Fitting an antibody Fv to a helical face of a DUF2513 protein

A helical surface that mixes greasy side chains with polar and charged ones poses an awkward chemical problem: a binder has to cover the first kind without stripping water from the others and leaving them unpaired. The surface here belonged to a DUF2513 domain-containing protein from Planococcaceae, and the binder was an antibody Fv. Nothing was measured at the bench; all structures and effects on binding were a model's predictions.

Target sequence: MENFDFHNTKQPVLSSQFLSASHRSLFFQRLNDLTSYQQISPEYQAVLFILTSDDELYEKMGPYFSSDGFRSSDLFNETDFSGGYATIARAAADLFGQDYDTSLSGLVSSLDHDLFHTFLQALIIRKYGVNG

Starting Fv: VH: QVQLVQSGAEVKKPGASVKVSCKASGYTFRDYAIHWVRQAPGQGLEWMGYIVPSLGYKNYHQNFKDRVTMTRDTSISTAYMELSRLRSDDTAVYYCARDTVVEEYYFLGGPWGQGTTVTVSS VL: DIVMSQSPSSLSASVGDRVTITCKSSQSILHTLYQKNALAWYQQKPGKSPKLLIYWASNRASGVPDRFSGSGSGTDFTLTISSLQPEDFATYYCQQSLPQPTFGQGTKLEIK

The two are predicted to dock like this:
Amino acid sequence: MENFDFHNTKQPVLSSQFLSASHRSLFFQRLNDLTSYQQISPEYQAVLFILTSDDELYEKMGPYFSSDGFRSSDLFNETDFSGGYATIARAAADLFGQDYDTSLSGLVSSLDHDLFHTFLQALIIRKYGVNG
Amino acid sequence: QVQLVQSGAEVKKPGASVKVSCKASGYTFRDYAIHWVRQAPGQGLEWMGYIVPSLGYKNYHQNFKDRVTMTRDTSISTAYMELSRLRSDDTAVYYCARDTVVEEYYFLGGPWGQGTTVTVSS
Amino acid sequence: DIVMSQSPSSLSASVGDRVTITCKSSQSILHTLYQKNALAWYQQKPGKSPKLLIYWASNRASGVPDRFSGSGSGTDFTLTISSLQPEDFATYYCQQSLPQPTFGQGTKLEIK
Repeated sequence: MENFDFHNTKQPVLSSQFLSASHRSLFFQRLNDLTSYQQISPEYQAVLFILTSDDELYEKMGPYFSSDGFRSSDLFNETDFSGGYATIARAAADLFGQDYDTSLSGLVSSLDHDLFHTFLQALIIRKYGVNG
Repeated sequence: QVQLVQSGAEVKKPGASVKVSCKASGYTFRDYAIHWVRQAPGQGLEWMGYIVPSLGYKNYHQNFKDRVTMTRDTSISTAYMELSRLRSDDTAVYYCARDTVVEEYYFLGGPWGQGTTVTVSS
Repeated sequence: DIVMSQSPSSLSASVGDRVTITCKSSQSILHTLYQKNALAWYQQKPGKSPKLLIYWASNRASGVPDRFSGSGSGTDFTLTISSLQPEDFATYYCQQSLPQPTFGQGTKLEIK
């Protein structure tokens, strides 16, 4: 246990939240299949969080993400995304360090409520890692 | 109560396929991975793979990846394992087992199914 | 795969005895994210499915008696039964989980 009291009030706590029990379960099962070094990498965690959050994202992005990295160039050359899905997929590649230059105004304007919430959680993960 | 109930024993010839079912009850089926583990007569436990029912994500052991197919039907809370091109050394008891909620890791805390005996003989 | 080697392969003991079963992994199984050893112990009685006893090397699963304890780190792990009861005669398996589960070959514990 912690003497929770005043020690914890000096540090702001930002933690990510999974969208559902199913999302959390799929995320950790896929994470556990990566190498142990990749499992603690915020870059891998953020992309994985996004791609496991939605059925369409999973089906389209999943084949391009593995312990070999995120093959985003192949993904965008071989896969059609519409609207907000295209934006969040590019944002995931940017969180992985792949320089698609997704604009903040583009994110706000093209992501619906659920995709925007997913992106915000992935951004927390990219900054601080998954809390788990 | 939380339980996994498997289909009955099977006798098969070499070259055939077998499909074992594993029906879950008492918990939210979509949220927990189902692992498959087999045990040949007088031998130890051999992990075959798992499926995550929510989106059907699968992970197979290298020794089985070319012959095993794991599926599920979430409408009836049932997981399936199909093993093709059977050989006599596939004779074993096949178990399904639920992943535990503890630490979200590969601990097979239960429930386990009762086991399905598959006999492969000429 | 990480190979798990159990010792002994079989063991005869009497009710009330203290027994120790060992399990060695071919490489470290310390999980970097969880900072815990990815090691479990299972009990299996003839004709029954396995039962989880210990997870994360030392944590007892729900309903498992106090006489069962697990210890170890790195590559060397032990299961200890402090005072054998008649119901403890079974086969015991260790299992590592990095990244895919593999089991030890088993230790059969028999009545002397």

Numbering is sequential along each chain, not by an antibody scheme. Each step was made on, and compared with, the best design so far, called the reference.

Step 1. Heavy-chain Arg30Thr and Val52Asn were tried together. Arg30, in CDR-H1, had only grazed target Ser22, while Val52, in CDR-H2, had rested against target Leu26 and Gln29. The predicted verdict on this variant was strongly detrimental, and it was dropped. The model could not place it confidently on the target. One plausible cause was the cost of burying a polar amide against a leucine.

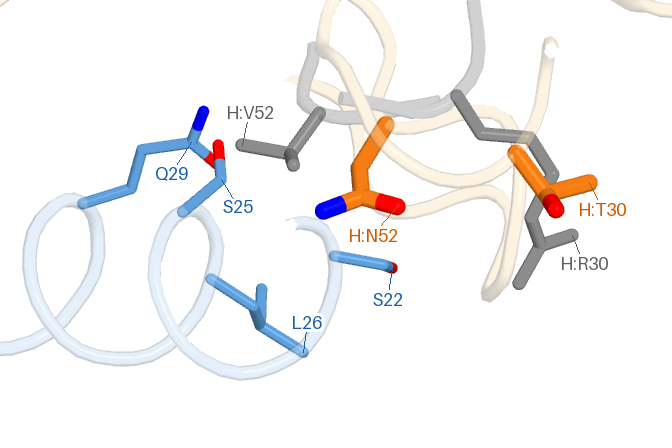
Heavy-chain Val52Asn and Arg30Thr, with old side chains in gray, new ones in orange, and target Ser22, Ser25, Leu26 and Gln29 in blue. Each close-up shows one of several predicted models, with close polar atoms joined by dashes; the description keeps to bonds found in a majority of the models.

Step 2. Heavy-chain Arg30Thr was made alone, at that same glancing contact with target Ser22. It seemed to leave predicted affinity about where it was, so the start remained the reference. Threonine brushed the serine much as arginine had, which pointed to Val52Asn as the likelier source of trouble in step 1.

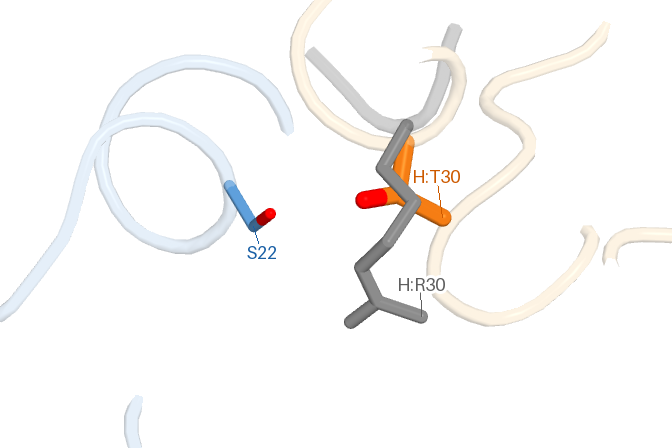
Heavy-chain Arg30Thr beside target Ser22.

Step 3. Heavy-chain Leu55Phe and Asn59Lys both fell in CDR-H2. Leu55 had nestled among target Leu26, Asp55 and Tyr58, and Asn59 had hydrogen-bonded to target Asp33. With the pair in place, predicted binding fell steeply, and neither was kept. No reliable complex emerged. The ring may have been too bulky, or lysine too long to replace the amide's bond, but the two effects could not be separated.

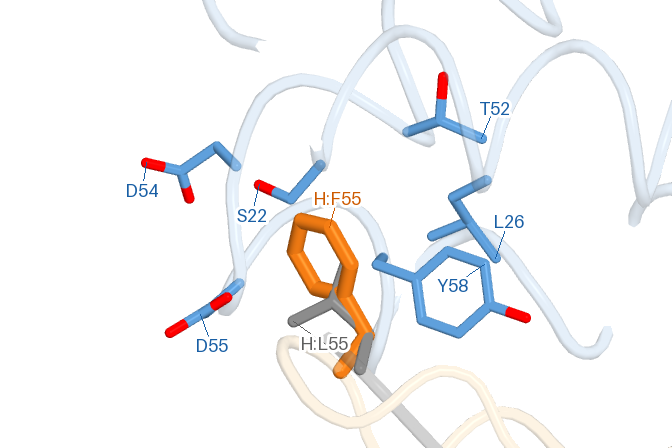
Heavy-chain Leu55Phe among target residues including Leu26, Asp55 and Tyr58.

Step 4. Heavy-chain Tyr57Val replaced a CDR-H2 ring that had lain across target Leu26, Arg30, Asp33 and Tyr58 and hydrogen-bonded to that aspartate. The way I read the prediction, this was a major loss for binding, and tyrosine stayed. The bound geometry was uncertain, but a short, branched valine presumably could neither span that surface nor supply the bond.

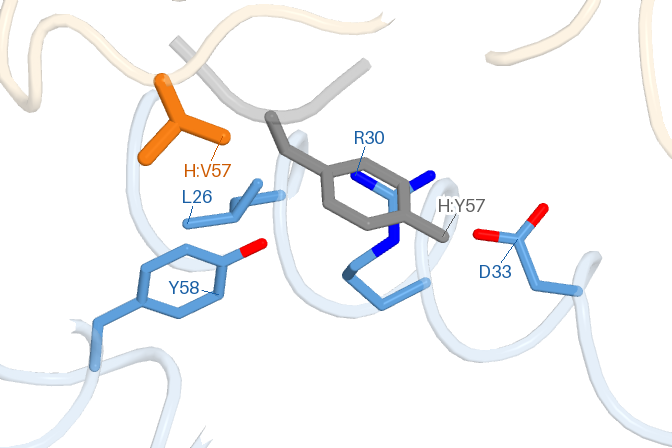
Heavy-chain Tyr57Val with target Leu26, Arg30, Asp33 and Tyr58.

Step 5. Heavy-chain Ser54Tyr came with light-chain Thr32Pro. The CDR-H2 serine had scarcely reached target Ser22 and Leu26, and the CDR-L1 threonine had leaned on target Ile40. Against the target, this form was predicted to perform better than the reference, and it took over that role. The tyrosine covered target Ser22, His23 and Leu26, while the proline settled against target Ser36 and Gln39. Elsewhere, heavy-chain Arg30 gained a backbone hydrogen bond to target Ser22, and heavy-chain Tyr106 shifted from target Asn32 to Ser25 and Phe28. Heavy-chain Ala33 lost touch with target Gln29, and heavy-chain Glu104 lost its backbone bond to target Asn32. Filling spare room with a ring probably helped, though neither substitution could be credited alone.

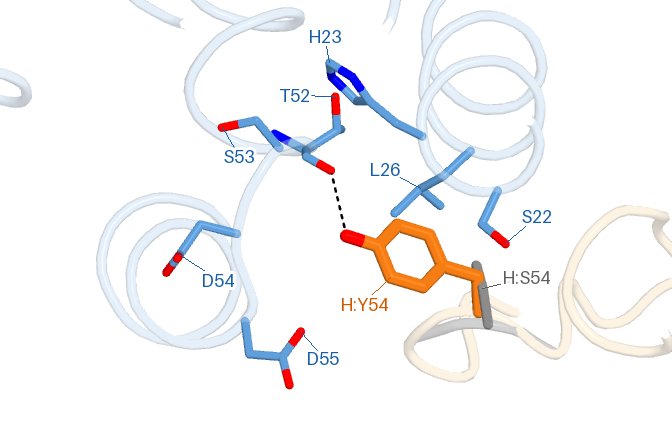
Heavy-chain Ser54Tyr with target residues including Ser22, His23 and Leu26.

Step 6. Heavy-chain Tyr57Asp was paired with light-chain His31Asn. In the new reference, the tyrosine lay on target Leu26, Arg30 and Asp33, still bonded to the last, and the histidine skimmed target Asn32 and Gln39. Here the substitutions sharply lowered modelled binding and were discarded. There was no trustworthy pose to inspect, but a carboxylate near target Asp33 could have added repulsion to the loss of the ring.

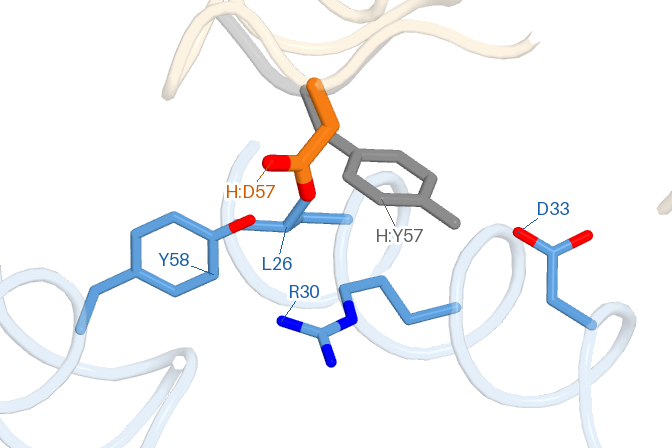
Heavy-chain Tyr57Asp, laid onto the earlier design's pose, with target Leu26, Arg30, Asp33 and Tyr58.

Step 7. Heavy-chain Tyr57Asn and Tyr106Ile removed two rings, the first from the patch around target Asp33 and the second, in CDR-H3, from target Ser25, Phe28 and Gln29. The computed verdict was severely detrimental, so the reference held. The model found no convincing fit, perhaps because two loops had given up broad contacts with the helix at once.

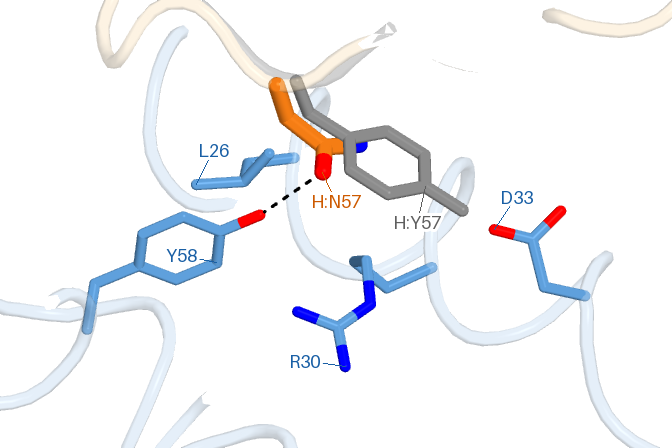
Heavy-chain Tyr57Asn near target Leu26, Arg30, Asp33 and Tyr58.

Step 8. Heavy-chain Tyr57Leu, on its own, offered an aliphatic side chain where the ring had met target Leu26, Arg30 and Asp33. It appeared to leave predicted affinity far lower and was not carried forward. The variant could not be placed with confidence. I inferred that hydrophobicity alone was insufficient here, and that the ring's flat shape, reach or hydroxyl mattered.

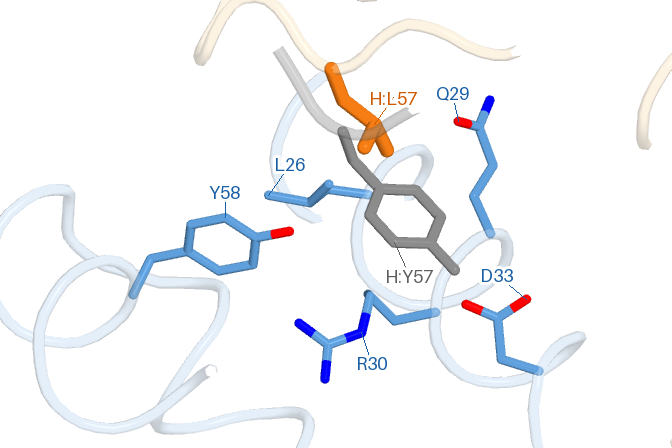
Heavy-chain Tyr57Leu with target Leu26, Gln29, Arg30, Asp33 and Tyr58.

Step 9. Heavy-chain Arg30Asn accompanied heavy-chain Tyr54Leu. The arginine had hydrogen-bonded to target Ser22 through both backbone and side chain, and the tyrosine had covered target Ser22, His23 and Leu26. With these in place, computed binding fell, and the reference stood. Asparagine only grazed the serine, and leucine kept target Ser22 and Leu26 but missed His23. A bond from heavy-chain Asp31 to target Ser22 also went, as did the contact of heavy-chain Tyr106 with target Ser25. Together the changes probably loosened this end of the interface.

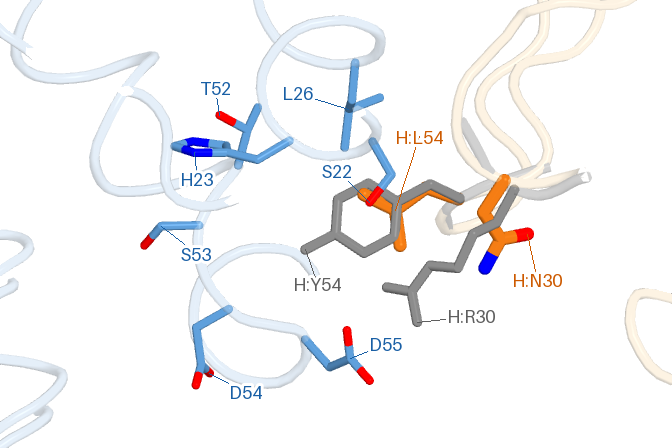
Heavy-chain Tyr54Leu and Arg30Asn with target residues including Ser22, His23 and Leu26.

Step 10. Heavy-chain Tyr57Gln put a flexible amide where the ring had touched target Leu26 and Arg30 and bonded to target Asp33. As I saw it, the prediction was a heavy loss for binding, and tyrosine was retained. No dependable pose resulted. Glutamine could in principle donate a hydrogen bond, so a donor without the ring was apparently not enough.

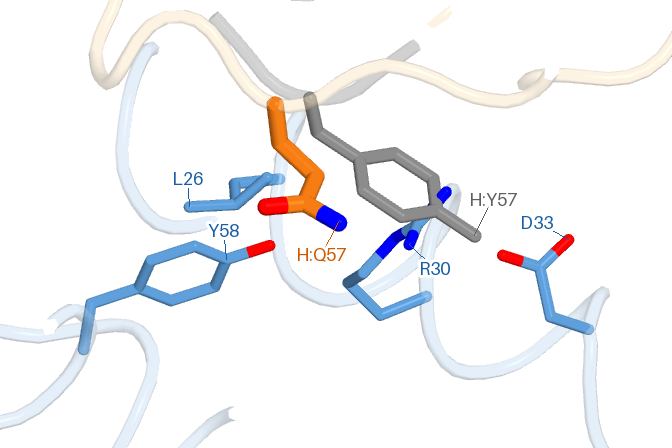
Heavy-chain Tyr57Gln beside target Leu26, Arg30, Asp33 and Tyr58.

Step 11. Heavy-chain Tyr54Lys and Tyr106Phe altered the ring on target Ser22, His23 and Leu26 and the ring on target Ser25, Phe28 and Gln29, respectively. In the model this form performed far worse than the reference and was set aside. Its position on the target was unresolved. Lysine may have brought an unpaired charge into the interface, but the missing hydroxyl at heavy-chain position 106 could also have counted.

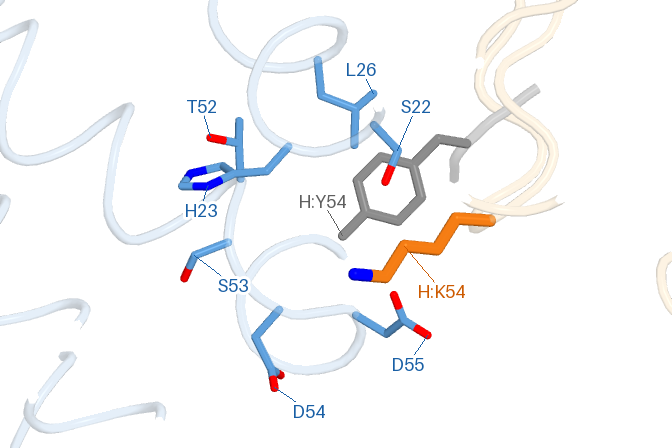
Heavy-chain Tyr54Lys near target residues including Ser22, His23 and Leu26.

Step 12. Heavy-chain Leu55Arg was combined with light-chain Gln35Asn. The leucine had sat against target Leu26, Asp55 and Tyr58, whereas the glutamine had made no lasting target contact. Here the pair greatly lowered predicted binding and was rejected. Yet arginine kept those neighbours and formed salt bridges with target Asp55 and Glu59. New hydrogen bonds joined heavy-chain Tyr54 to target Asp55 and the light-chain Pro99 backbone to target Asn32, although heavy-chain Arg30 lost its backbone bond to target Ser22 and heavy-chain Tyr106 left target Ser25. These contacts did not explain so large a drop; possibly the salt bridges failed to repay the cost of dehydrating the charges.

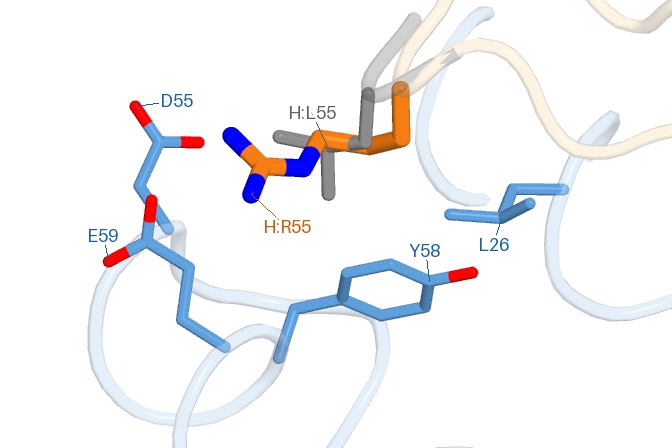
Heavy-chain Leu55Arg with target Leu26, Asp55, Tyr58 and Glu59.

Step 13. Heavy-chain Arg30His and Tyr57Phe changed residues that had hydrogen-bonded to target Ser22 and Asp33, respectively. The model's verdict was detrimental, leaving the reference unchanged. Histidine preserved both bonds to the serine, while phenylalanine lay on target Leu26, Gln29 and Arg30 but no longer engaged Asp33. The missing hydroxyl was the likelier cause, though it was not tested alone. Keeping the ring may have been why this loss was milder than with the earlier replacements of that tyrosine.

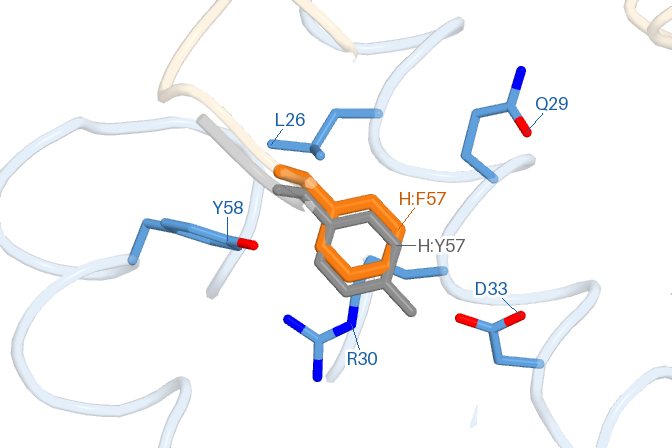
Heavy-chain Tyr57Phe with target Leu26, Gln29, Arg30, Asp33 and Tyr58.

Step 14. Heavy-chain Tyr57Glu and Tyr106Gln exchanged the ring bonded to target Asp33 and the ring on target Ser25, Phe28 and Gln29 for flexible polar side chains. They seemed to leave computed affinity much lower, and both were dropped. The model settled on no credible arrangement. Lost aromatic surface and an acid facing an acid were both reasonable suspects.

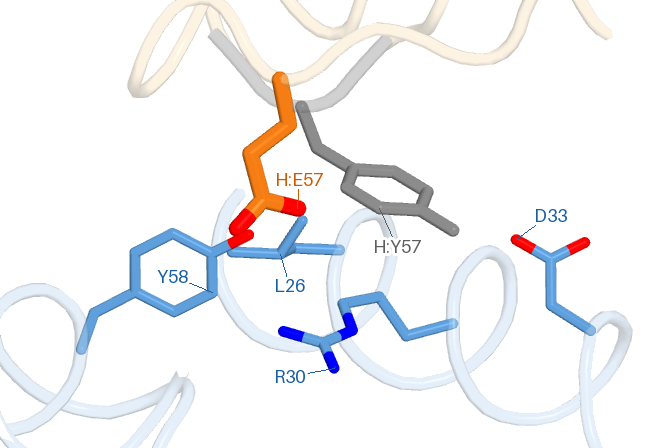
Heavy-chain Tyr57Glu, laid onto the earlier design's pose, with target Leu26, Arg30, Asp33 and Tyr58.

Step 15. Heavy-chain Tyr50Phe came with light-chain Pro99Gly. The CDR-H2 tyrosine had touched and hydrogen-bonded to target Gln29, and the CDR-L3 proline had just brushed target Asn32. With both in place, predicted binding rose, and this became the reference. Phenylalanine stayed against the glutamine without the bond, and glycine remained marginal. Heavy-chain Glu104 lost its salt bridge to target Arg24 and its contact with target Phe28, and heavy-chain Tyr106 drew away from target Gln29. The contacts therefore did not account for the gain, which could have come from either substitution.

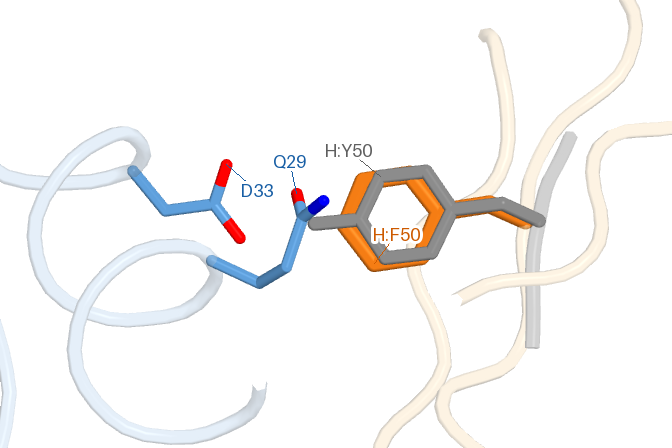
Heavy-chain Tyr50Phe beside target Gln29 and Asp33.

Step 16. Light-chain Tyr34Phe removed the hydroxyl from a CDR-L1 ring that had hardly reached target Phe28 and Asn131. To my eye, the prediction was a gain for binding, and the substitution joined the reference. The new ring sat properly against target Phe28. Without a hydroxyl to keep hydrated, it could probably settle more easily against its aromatic neighbour.

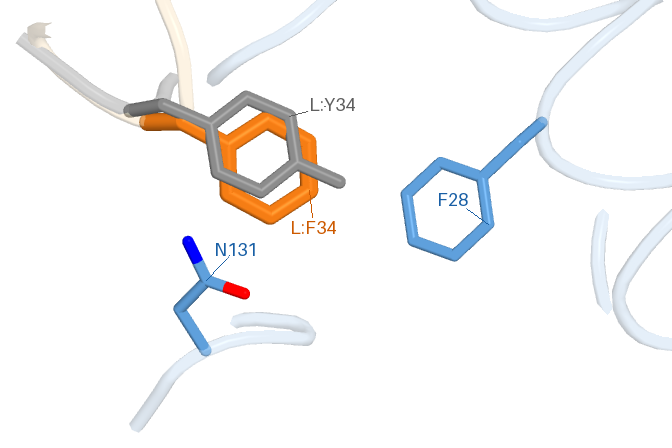
Light-chain Tyr34Phe beside target Phe28 and Asn131.

Step 17. Heavy-chain Val52Asn was joined by heavy-chain Asp99Arg. The valine had rested on target Leu26 and Gln29, and the CDR-H3 aspartate had hydrogen-bonded to that glutamine. Against the target, this form was predicted to do worse than the reference and was not kept. The Fv adopted a different pose, with the asparagine bonded to target Asp33. The arginine formed a salt bridge with that same aspartate, bonded to the target Gln29 backbone and touched target Asn32, but sat near the like charge of target Arg30. That repulsion and the lost valine packing may have outweighed the new bonds.

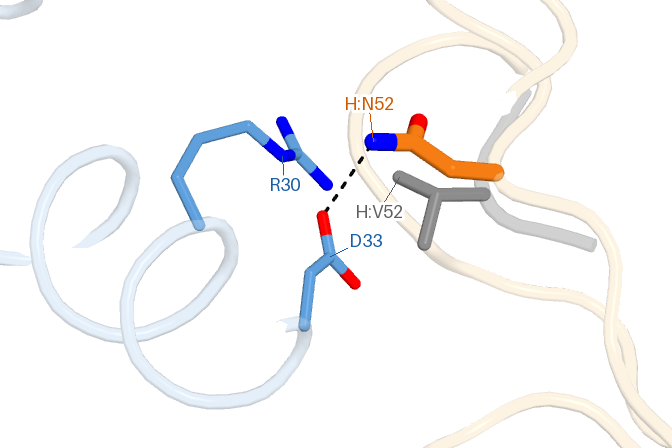
Heavy-chain Val52Asn, with the old binder laid onto the new pose, near target Arg30 and Asp33.

The best design overall was the reference from step 16, carrying heavy-chain Tyr50Phe and Ser54Tyr with light-chain Thr32Pro, Tyr34Phe and Pro99Gly. It was predicted to bind far better than the start, with a confidently modelled interface.

Final Fv: VH: QVQLVQSGAEVKKPGASVKVSCKASGYTFRDYAIHWVRQAPGQGLEWMGFIVPYLGYKNYHQNFKDRVTMTRDTSISTAYMELSRLRSDDTAVYYCARDTVVEEYYFLGGPWGQGTTVTVSS VL: DIVMSQSPSSLSASVGDRVTITCKSSQSILHPLFQKNALAWYQQKPGKSPKLLIYWASNRASGVPDRFSGSGSGTDFTLTISSLQPEDFATYYCQQSLGQPTFGQGTKLEIK

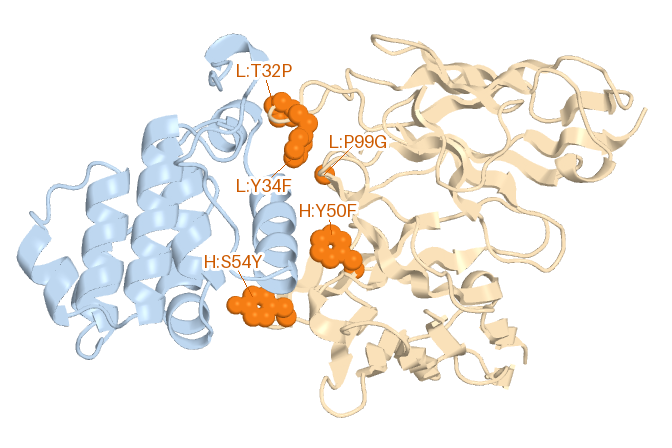
The whole final complex, with the target pale blue, the binder pale orange and the side chains that differ from the start as orange spheres.

The predictions favored aromatic and nonpolar side chains along the helix, supported by well-placed hydrogen bonds. The clearest preference was for tyrosine at heavy-chain 57, its ring on target Leu26, Gln29 and Arg30 and its hydroxyl at target Asp33. Around it, on evidence from paired substitutions, they favored heavy-chain Val52 and Leu55 against target Leu26, heavy-chain Tyr54 over target Ser22 and His23, and heavy-chain Phe50 on target Gln29. In CDR-H3, the best design retained heavy-chain Asp99 bonded to target Gln29 and heavy-chain Tyr106 on target Ser25 and Phe28. Light-chain Phe34 was preferred to tyrosine beside target Phe28, with light-chain Pro32 and Leu33 covering the neighbouring surface.

The predictions argued against replacing heavy-chain Tyr57 with anything tried, especially a nonaromatic residue, and against variants that put polar or charged side chains at heavy-chain 52 or 55, or lysine at 54. Extra salt bridges were no guarantee of improvement, since both variants that gained them were predicted to bind less well.